Q: The target is a transcription elongation factor from the TACK group, possibly a single domain of it.

Target sequence: MGRRRRKKEYRPPPRKLPKIYSCPNCGAQTVVVTINKKEVTAIVKCGTCGIEWRTTLKPYEEKIDVYNRFVDVFMSGELTT

Starting antibody Fv, with heavy (HC) and light (LC) chains each numbered sequentially: VH: EVQLVESGGGLVQPGGSLRLSCAASGFIFSVFAIHWVRQAPGKGLEWVGWISNSNGKTDYADSVKGRFTISADTSKNTAYLQMNSLRAEDTAVYYCARNFFYLDYWGQGTLVTVSS VL: DIQMTQSPSSLSASVGDRVTITCRASQDIDDSLAWYQQKPGKAPKLLIYSADDLESGVPSRFSGSGSGTDFTLTISSLQPEDFATYYCQQNYGGLKTFGQGTKVEIK

Co-folded model of the target and the binder:
Amino acid sequence: MGRRRRKKEYRPPPRKLPKIYSCPNCGAQTVVVTINKKEVTAIVKCGTCGIEWRTTLKPYEEKIDVYNRFVDVFMSGELTT
Amino acid sequence: EVQLVESGGGLVQPGGSLRLSCAASGFIFSVFAIHWVRQAPGKGLEWVGWISNSNGKTDYADSVKGRFTISADTSKNTAYLQMNSLRAEDTAVYYCARNFFYLDYWGQGTLVTVSS
Amino acid sequence: DIQMTQSPSSLSASVGDRVTITCRASQDIDDSLAWYQQKPGKAPKLLIYSADDLESGVPSRFSGSGSGTDFTLTISSLQPEDFATYYCQQNYGGLKTFGQGTKVEIK
Repeated sequence: MGRRRRKKEYRPPPRKLPKIYSCPNCGAQTVVVTINKKEVTAIVKCGTCGIEWRTTLKPYEEKIDVYNRFVDVFMSGELTT
Repeated sequence: EVQLVESGGGLVQPGGSLRLSCAASGFIFSVFAIHWVRQAPGKGLEWVGWISNSNGKTDYADSVKGRFTISADTSKNTAYLQMNSLRAEDTAVYYCARNFFYLDYWGQGTLVTVSS
Repeated sequence: DIQMTQSPSSLSASVGDRVTITCRASQDIDDSLAWYQQKPGKAPKLLIYSADDLESGVPSRFSGSGSGTDFTLTISSLQPEDFATYYCQQNYGGLKTFGQGTKVEIK
């Protein structure tokens, strides 16, 4: 059972607006995904509680795909140090 | 199964202190945040504060800031609510709850009564 | 702080009725809203998250709708076990706020 943004039949993301997501840890809508296509990396960070994840991009990933992986990593306990 | 069990409630005089415990099981404690929510008799729910077990960050409602402290011992799978300078208006059932985006599992609550 | 105002404060209904409870936020909270059910002497139970997503194990007669500032919880056909107090809760900001509750009573 997932509480990450599983998506409904229609809700296209705005292409040019920053995407801000809900945090699995604190609940606040302050998670930002930053993609560096040159380095093939991404950073996911909650602006409220400060949890952070850095990863290598997989092929064809958009911000939402990286975010969903972040939620999975959070649940598994691999995010914490 | 996910379980949360509060303990440590009781009768205390105004100005006194009390520490509540929230013992957790059935999930990876260090992953999920723990929130405290209280309910005065016959009243609604009031958020008290939280702790992020992943990094130790805390925050509090204005009504308790400076008087209450939330902590956790991940080796014991237990969160704590230290309540100082208690007032009559702090009388409530205190719940702890696990946060995964929202408060998905709650304990049964422990009653704190602040009275002379 | 984001204030949450529920309507009505209480209602009386019969088994089989459609029940609608509303919740209004003092600012746009997108879909960052949950609904909880609480029976007397029990802890709250999460029913709906993200405004319209049903928590696992919650009967399909419960549904949520809305976004922005106006949200609705609907019980399509009230059952005896649904007589309880219902709370909305915003999750948009770093601080959580609950509505004042709506008590659903037997008519």

A: Every structure and binding outcome here is a computed prediction, not a measurement.

Q: Does the variant with HC S52I and LC K96S gain or lose predicted affinity?

A: It loses a great deal. HC S52, in CDR-H2, hydrogen-bonds to target N25, and LC K96, in CDR-L3, to the backbone of target C26. Isoleucine cannot hydrogen-bond through its side chain, and serine has little reach. Either could matter, but the variant has no reliable pose to check.

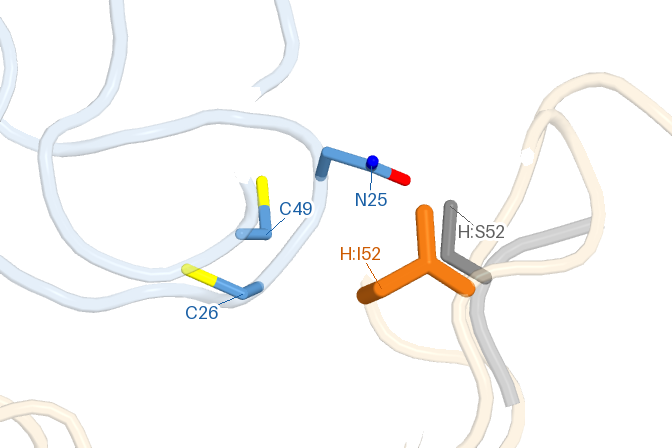
HC S52I near target N25, C26 and C49, with the old side chain gray, the new one orange and target residues blue. Each close-up shows one of several predicted models, with close polar atoms joined by dashes; some don't hold up in repeat predictions, and the text doesn't count them.

Q: How would you classify HC D104S with LC Y92V: affinity-enhancing, affinity-reducing or neutral?

A: Strongly affinity-reducing, by prediction. HC D104, in CDR-H3, forms a salt bridge with target R3, which serine cannot replace. LC Y92, in CDR-L3, only grazes target A28 and Q29. The lost charge is a possible cause, though the pose is uncertain and the substitutions come together.

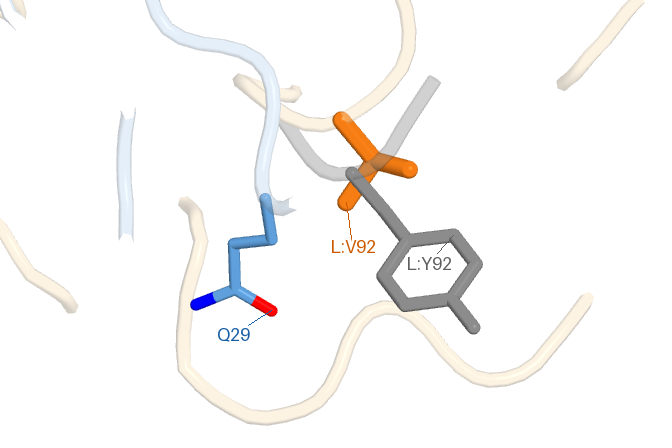
LC Y92V beside target Q29.

Q: HC F101L with LC G94Y: keep or toss?

A: Toss; predicted binding is much worse, with no dependable pose. HC F101, in CDR-H3, lies against target R3, R4, S22, C23, P24 and V71, and shares a backbone hydrogen bond with P24. Leucine may fill that site poorly, while tyrosine adds bulk where LC G94 just brushes target T48.

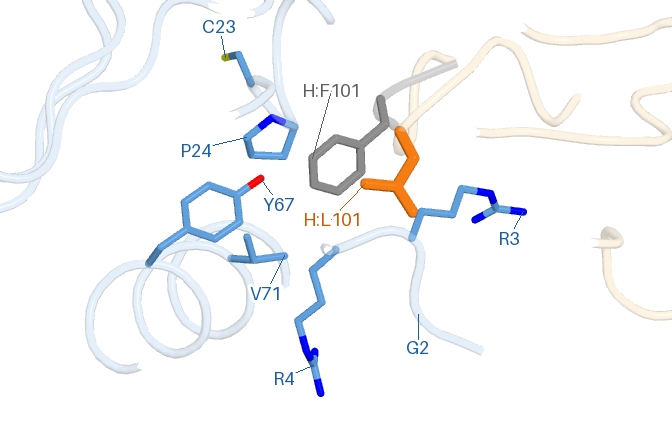
HC F101L, laid onto the earlier design's pose, near target R3, R4, C23, P24 and V71.

Q: Would HC F101Y outcompete the best design so far?

A: No, it is predicted to lose badly. The ring stays and only a hydroxyl is added, yet the model finds no convincing pose. The site around target P24 and V71 may have no room or partner for that polar group.

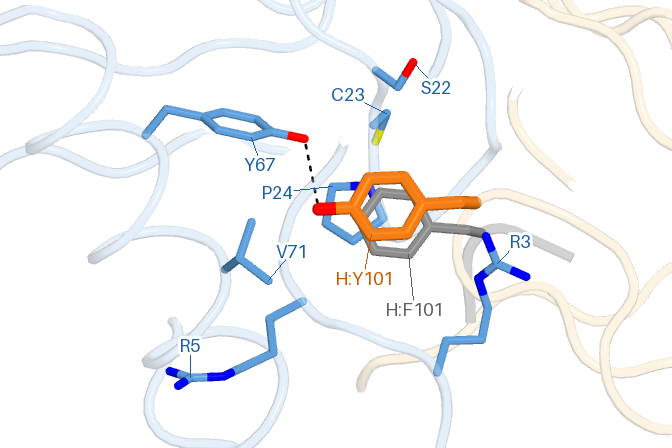
HC F101Y among target R3, S22, C23, P24, Y67 and V71.

Q: Is LC S32D positive, negative or null for affinity?

A: Strongly negative, most likely, in the model. LC S32, in CDR-L1, makes only slight contact with target Q29, which hardly explains such a drop. Aspartate might crowd the neighboring LC D30 and D31 with more negative charge, but no trustworthy pose confirms that.

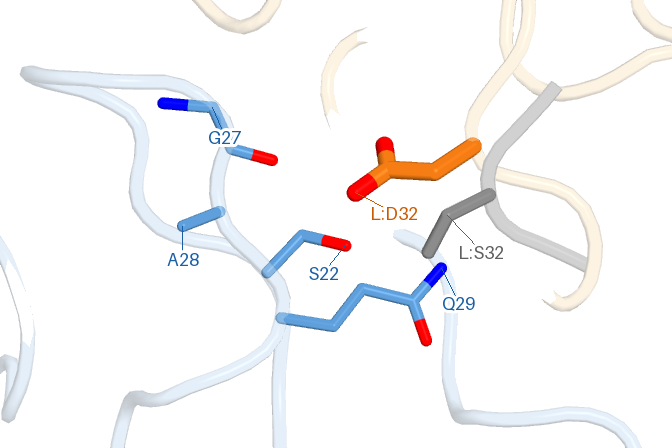
LC S32D near target S22, G27, A28 and Q29.

Q: Does HC F101L alone make a worse binder than the best design so far?

A: Yes, it is predicted to bind far worse, so this substitution does harm without LC G94Y. The pose is unresolved, but hydrophobicity alone seems insufficient: the site by target P24 probably needs a flat ring.

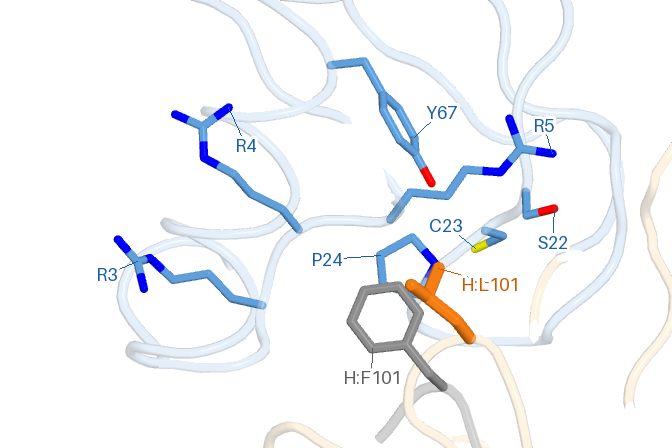
HC F101L near target R3, R4, S22, C23 and P24.

Q: Does HC S30N with LC K96D gain or lose affinity?

A: It loses predicted affinity and cannot be placed with confidence. HC S30, in CDR-H1, only skims target T80. At LC 96, aspartate reverses the charge and cannot donate lysine's hydrogen bond to the target C26 backbone. That is a plausible cause, though not an isolated one.

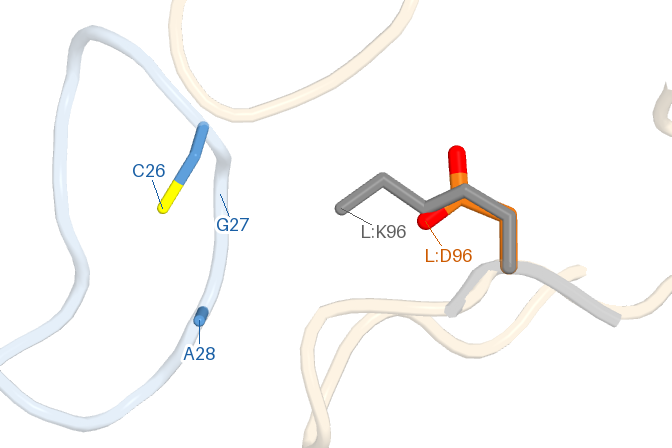
LC K96D beside target C26, G27 and A28.

Q: How would you classify HC V31Y with LC Y92H?

A: Sharply affinity-reducing in the prediction. HC V31, in CDR-H1, rests on F74 in a target helix, where tyrosine may be too large. Histidine alters the faint contact of LC Y92 with target A28 and Q29. Without a credible pose, neither can be singled out.

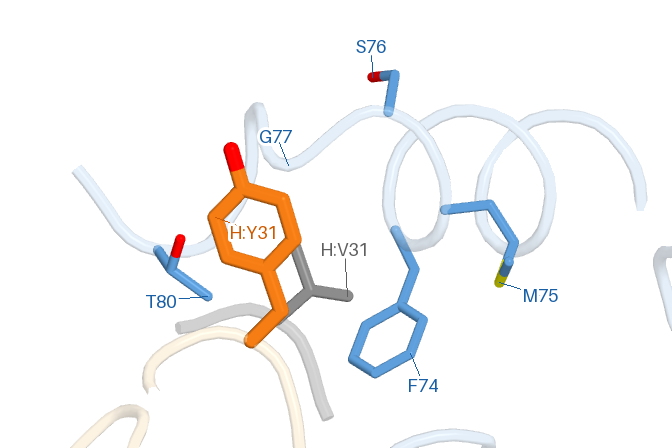
HC V31Y near target F74, M75, S76, G77 and T80.

Q: HC D104I with LC D30N: keep or toss?

A: Toss; modelled binding worsens and the pose is unclear. HC D104 can no longer pair with target R3, and LC D30, which sits against target Q29, also loses its charge. Removing two acids may suit this arginine-rich target poorly.

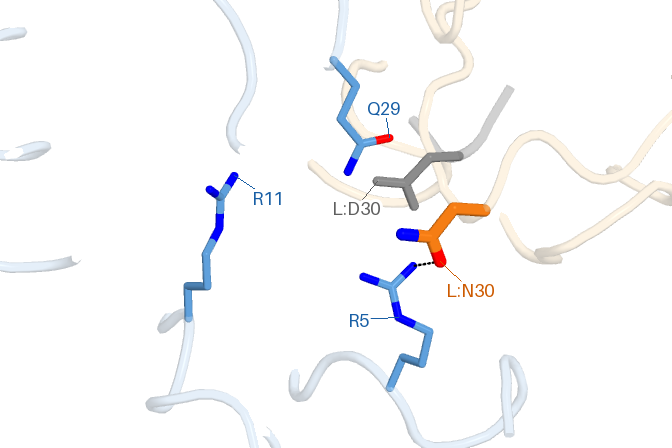
LC D30N near target R5, R11 and Q29.

Q: Would HC S30L with HC F101W outcompete the best design so far?

A: No, it is expected to lose heavily, again without a settled pose. Leucine puts a nonpolar group near target T80, and tryptophan enlarges the ring at target P24. Given the leucine and tyrosine results at HC 101, I suspect a close fit for phenylalanine, although HC S30L may contribute.

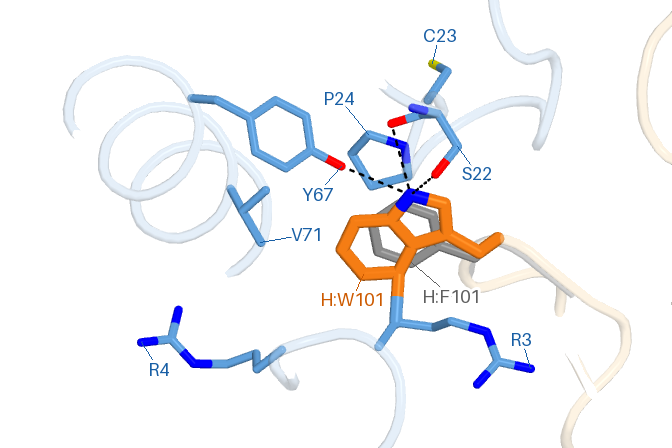
HC F101W among target R3, R4, S22, C23, P24 and V71.

Q: How does HC S54I rate for affinity?

A: Positive, most likely, by prediction. HC S54, in CDR-H2, makes only glancing contact with target N25, I51 and T80. Isoleucine nestles against target I51, F74 and L79, probably covering a hydrophobic patch that serine leaves open. This becomes the best design so far.

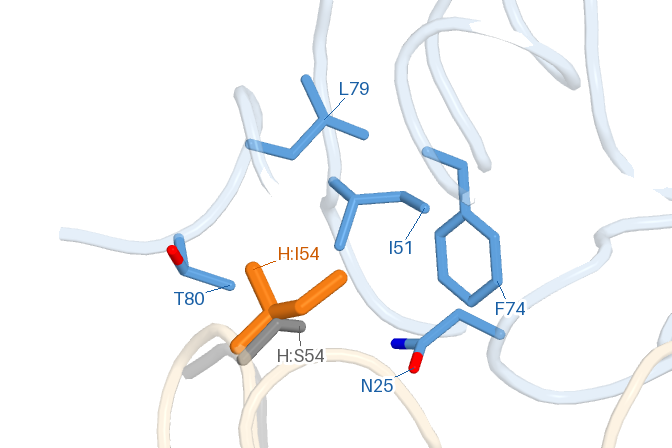
HC S54I with target N25, I51, F74, L79 and T80.

Q: Is the binder worse after adding HC S30R and LC G93N?

A: No, it is predicted to bind better. The long arginine turns a marginal contact with target T80 into a hydrogen bond. LC N93, in CDR-L3, stays peripheral, brushing target T48 as well as A28, and LC K96 loses its bond to target C26. The arginine offers the clearer explanation, but neither is tested alone. Both carry forward.

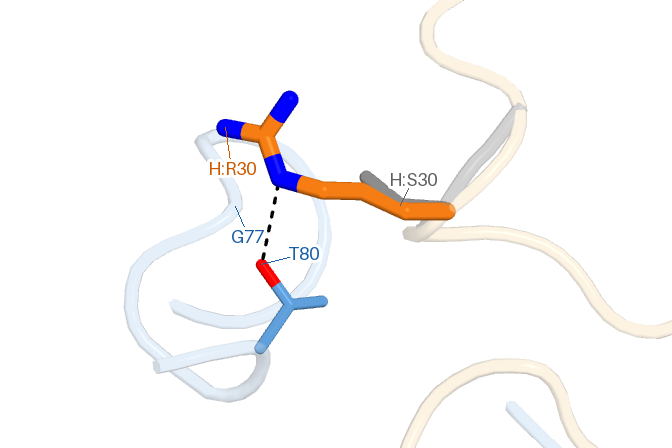
HC S30R near target G77 and T80.

Q: Does HC W50L with LC K96I gain or lose affinity?

A: It loses, according to the model. HC W50, in CDR-H2, covers target N25, C26 and C49, while LC K96 by now only grazes C26 and G27. Neither replacement holds a stable contact. HC K57 also comes off target C49, and LC N91 loses its hydrogen bond to the target G27 backbone. The broad tryptophan may support this whole region, though the lysine's share is unknown.

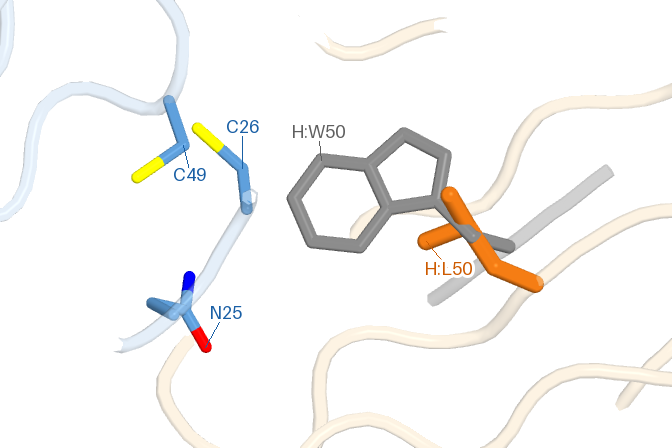
HC W50L near target N25, C26 and C49.

Q: How would you classify HC I28P with LC S32T?

A: Neutral, as predicted. In CDR-H1, proline trades light contact with target M75 and S76 for packing against G77. LC S32 now hydrogen-bonds to target Q29, whereas threonine simply leans on it. HC D104 and LC E55 regain salt bridges to target R3, yet there is no net benefit. Neither substitution is kept.

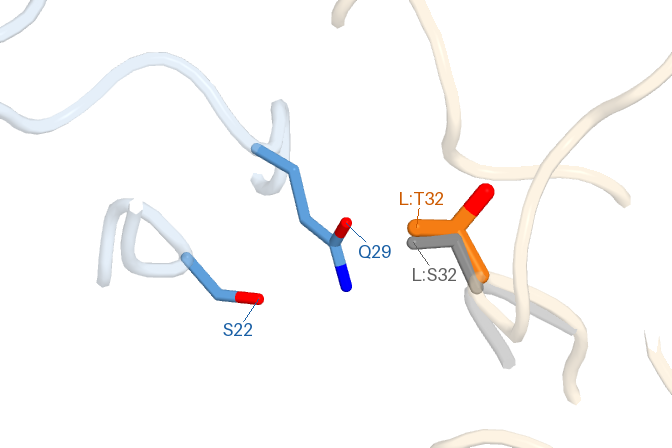
LC S32T beside target S22 and Q29.

Q: LC Y49I with LC Y92V: keep or toss?

A: Keep both; predicted binding improves. Framework residue LC Y49 at this stage touches target M1 and hydrogen-bonds to its backbone, while isoleucine lies against R3 instead. LC V92 retains the backbone hydrogen bond to target Q29 but gives up tyrosine's packing there. HC N99 gains packing and a backbone hydrogen bond at target C26, as LC D30 leaves Q29 and LC N91 stops packing on G27.

Smaller side chains may let the interface settle differently, but the credit cannot be divided. LC Y92V also appears in the poor variant with HC D104S, so its companions evidently matter.

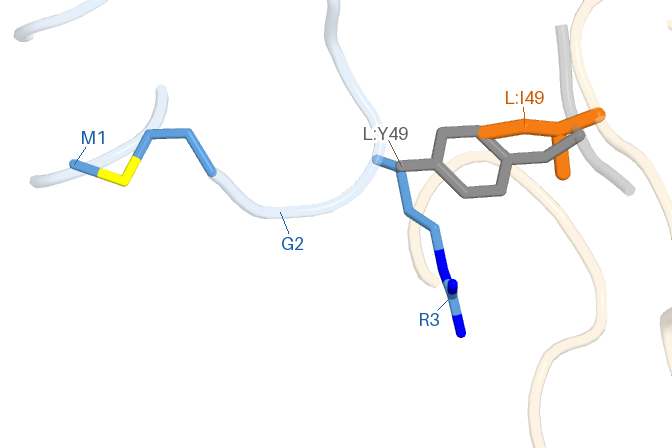
LC Y49I near target M1, G2 and R3.

Q: Would HC I54Q outcompete the best design so far?

A: Plausibly not; the model has them evenly matched. Glutamine still contacts target I51 and F74, exchanging L79 for N25, and HC R30 gains packing against target G77. Since glutamine does about as well as isoleucine, reach may matter more here than strict hydrophobicity. Isoleucine stays.

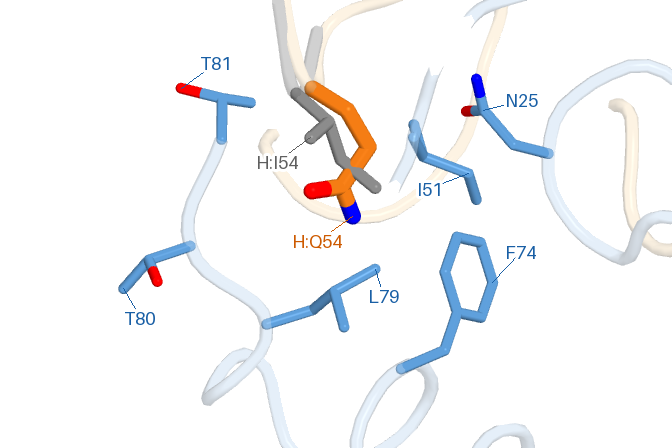
HC I54Q with target N25, I51, F74, L79 and T80.

Q: Which design is best overall?

A: The one carrying HC S30R and S54I with LC Y49I, Y92V and G93N. It is predicted to bind far better than the start, with a confidently modelled interface.

Final sequence: VH: EVQLVESGGGLVQPGGSLRLSCAASGFIFRVFAIHWVRQAPGKGLEWVGWISNINGKTDYADSVKGRFTISADTSKNTAYLQMNSLRAEDTAVYYCARNFFYLDYWGQGTLVTVSS VL: DIQMTQSPSSLSASVGDRVTITCRASQDIDDSLAWYQQKPGKAPKLLIISADDLESGVPSRFSGSGSGTDFTLTISSLQPEDFATYYCQQNVNGLKTFGQGTKVEIK

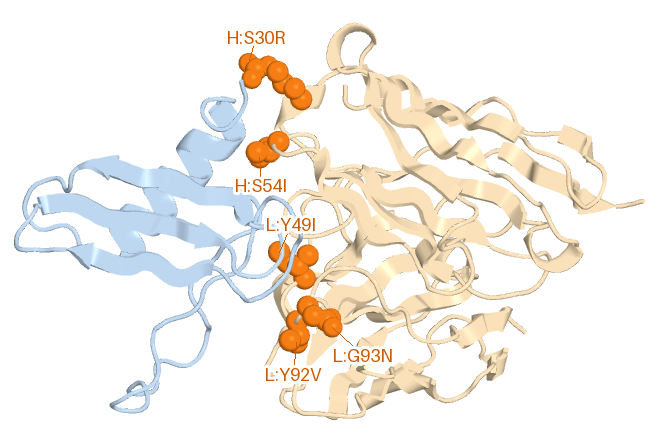
The final complex, with the target pale blue, the binder pale orange and side chains that differ from the start as orange spheres.

Q: What does this target want from a binder?

A: The predictions favor phenylalanine at HC 101, against target P24 and V71, with HC V31, F32 and F100 gathered on target F74. They favor a side chain at HC 54 large enough to reach target I51 and F74, as isoleucine and glutamine do, and tryptophan at HC 50 over target C26 and C49.

Around that packing, the favored design uses hydrogen-bonding side chains: HC S52 to target N25, HC N99 and LC N91 to the backbone from N25 to G27, HC N55 and K57 to the backbone at C49 and T48, and HC R30 to G77 and T80. Target R3 meets the acidic LC E55 and the nonpolar LC I49, while LC V92 holds target Q29 through its backbone.

The clearest things to avoid are leucine or tyrosine at HC 101 and aspartate at LC 32. Replacing HC V31, W50, S52, D104 or LC K96 also looks risky, but that evidence comes only from paired substitutions, and the last two make no firm contact in the final model.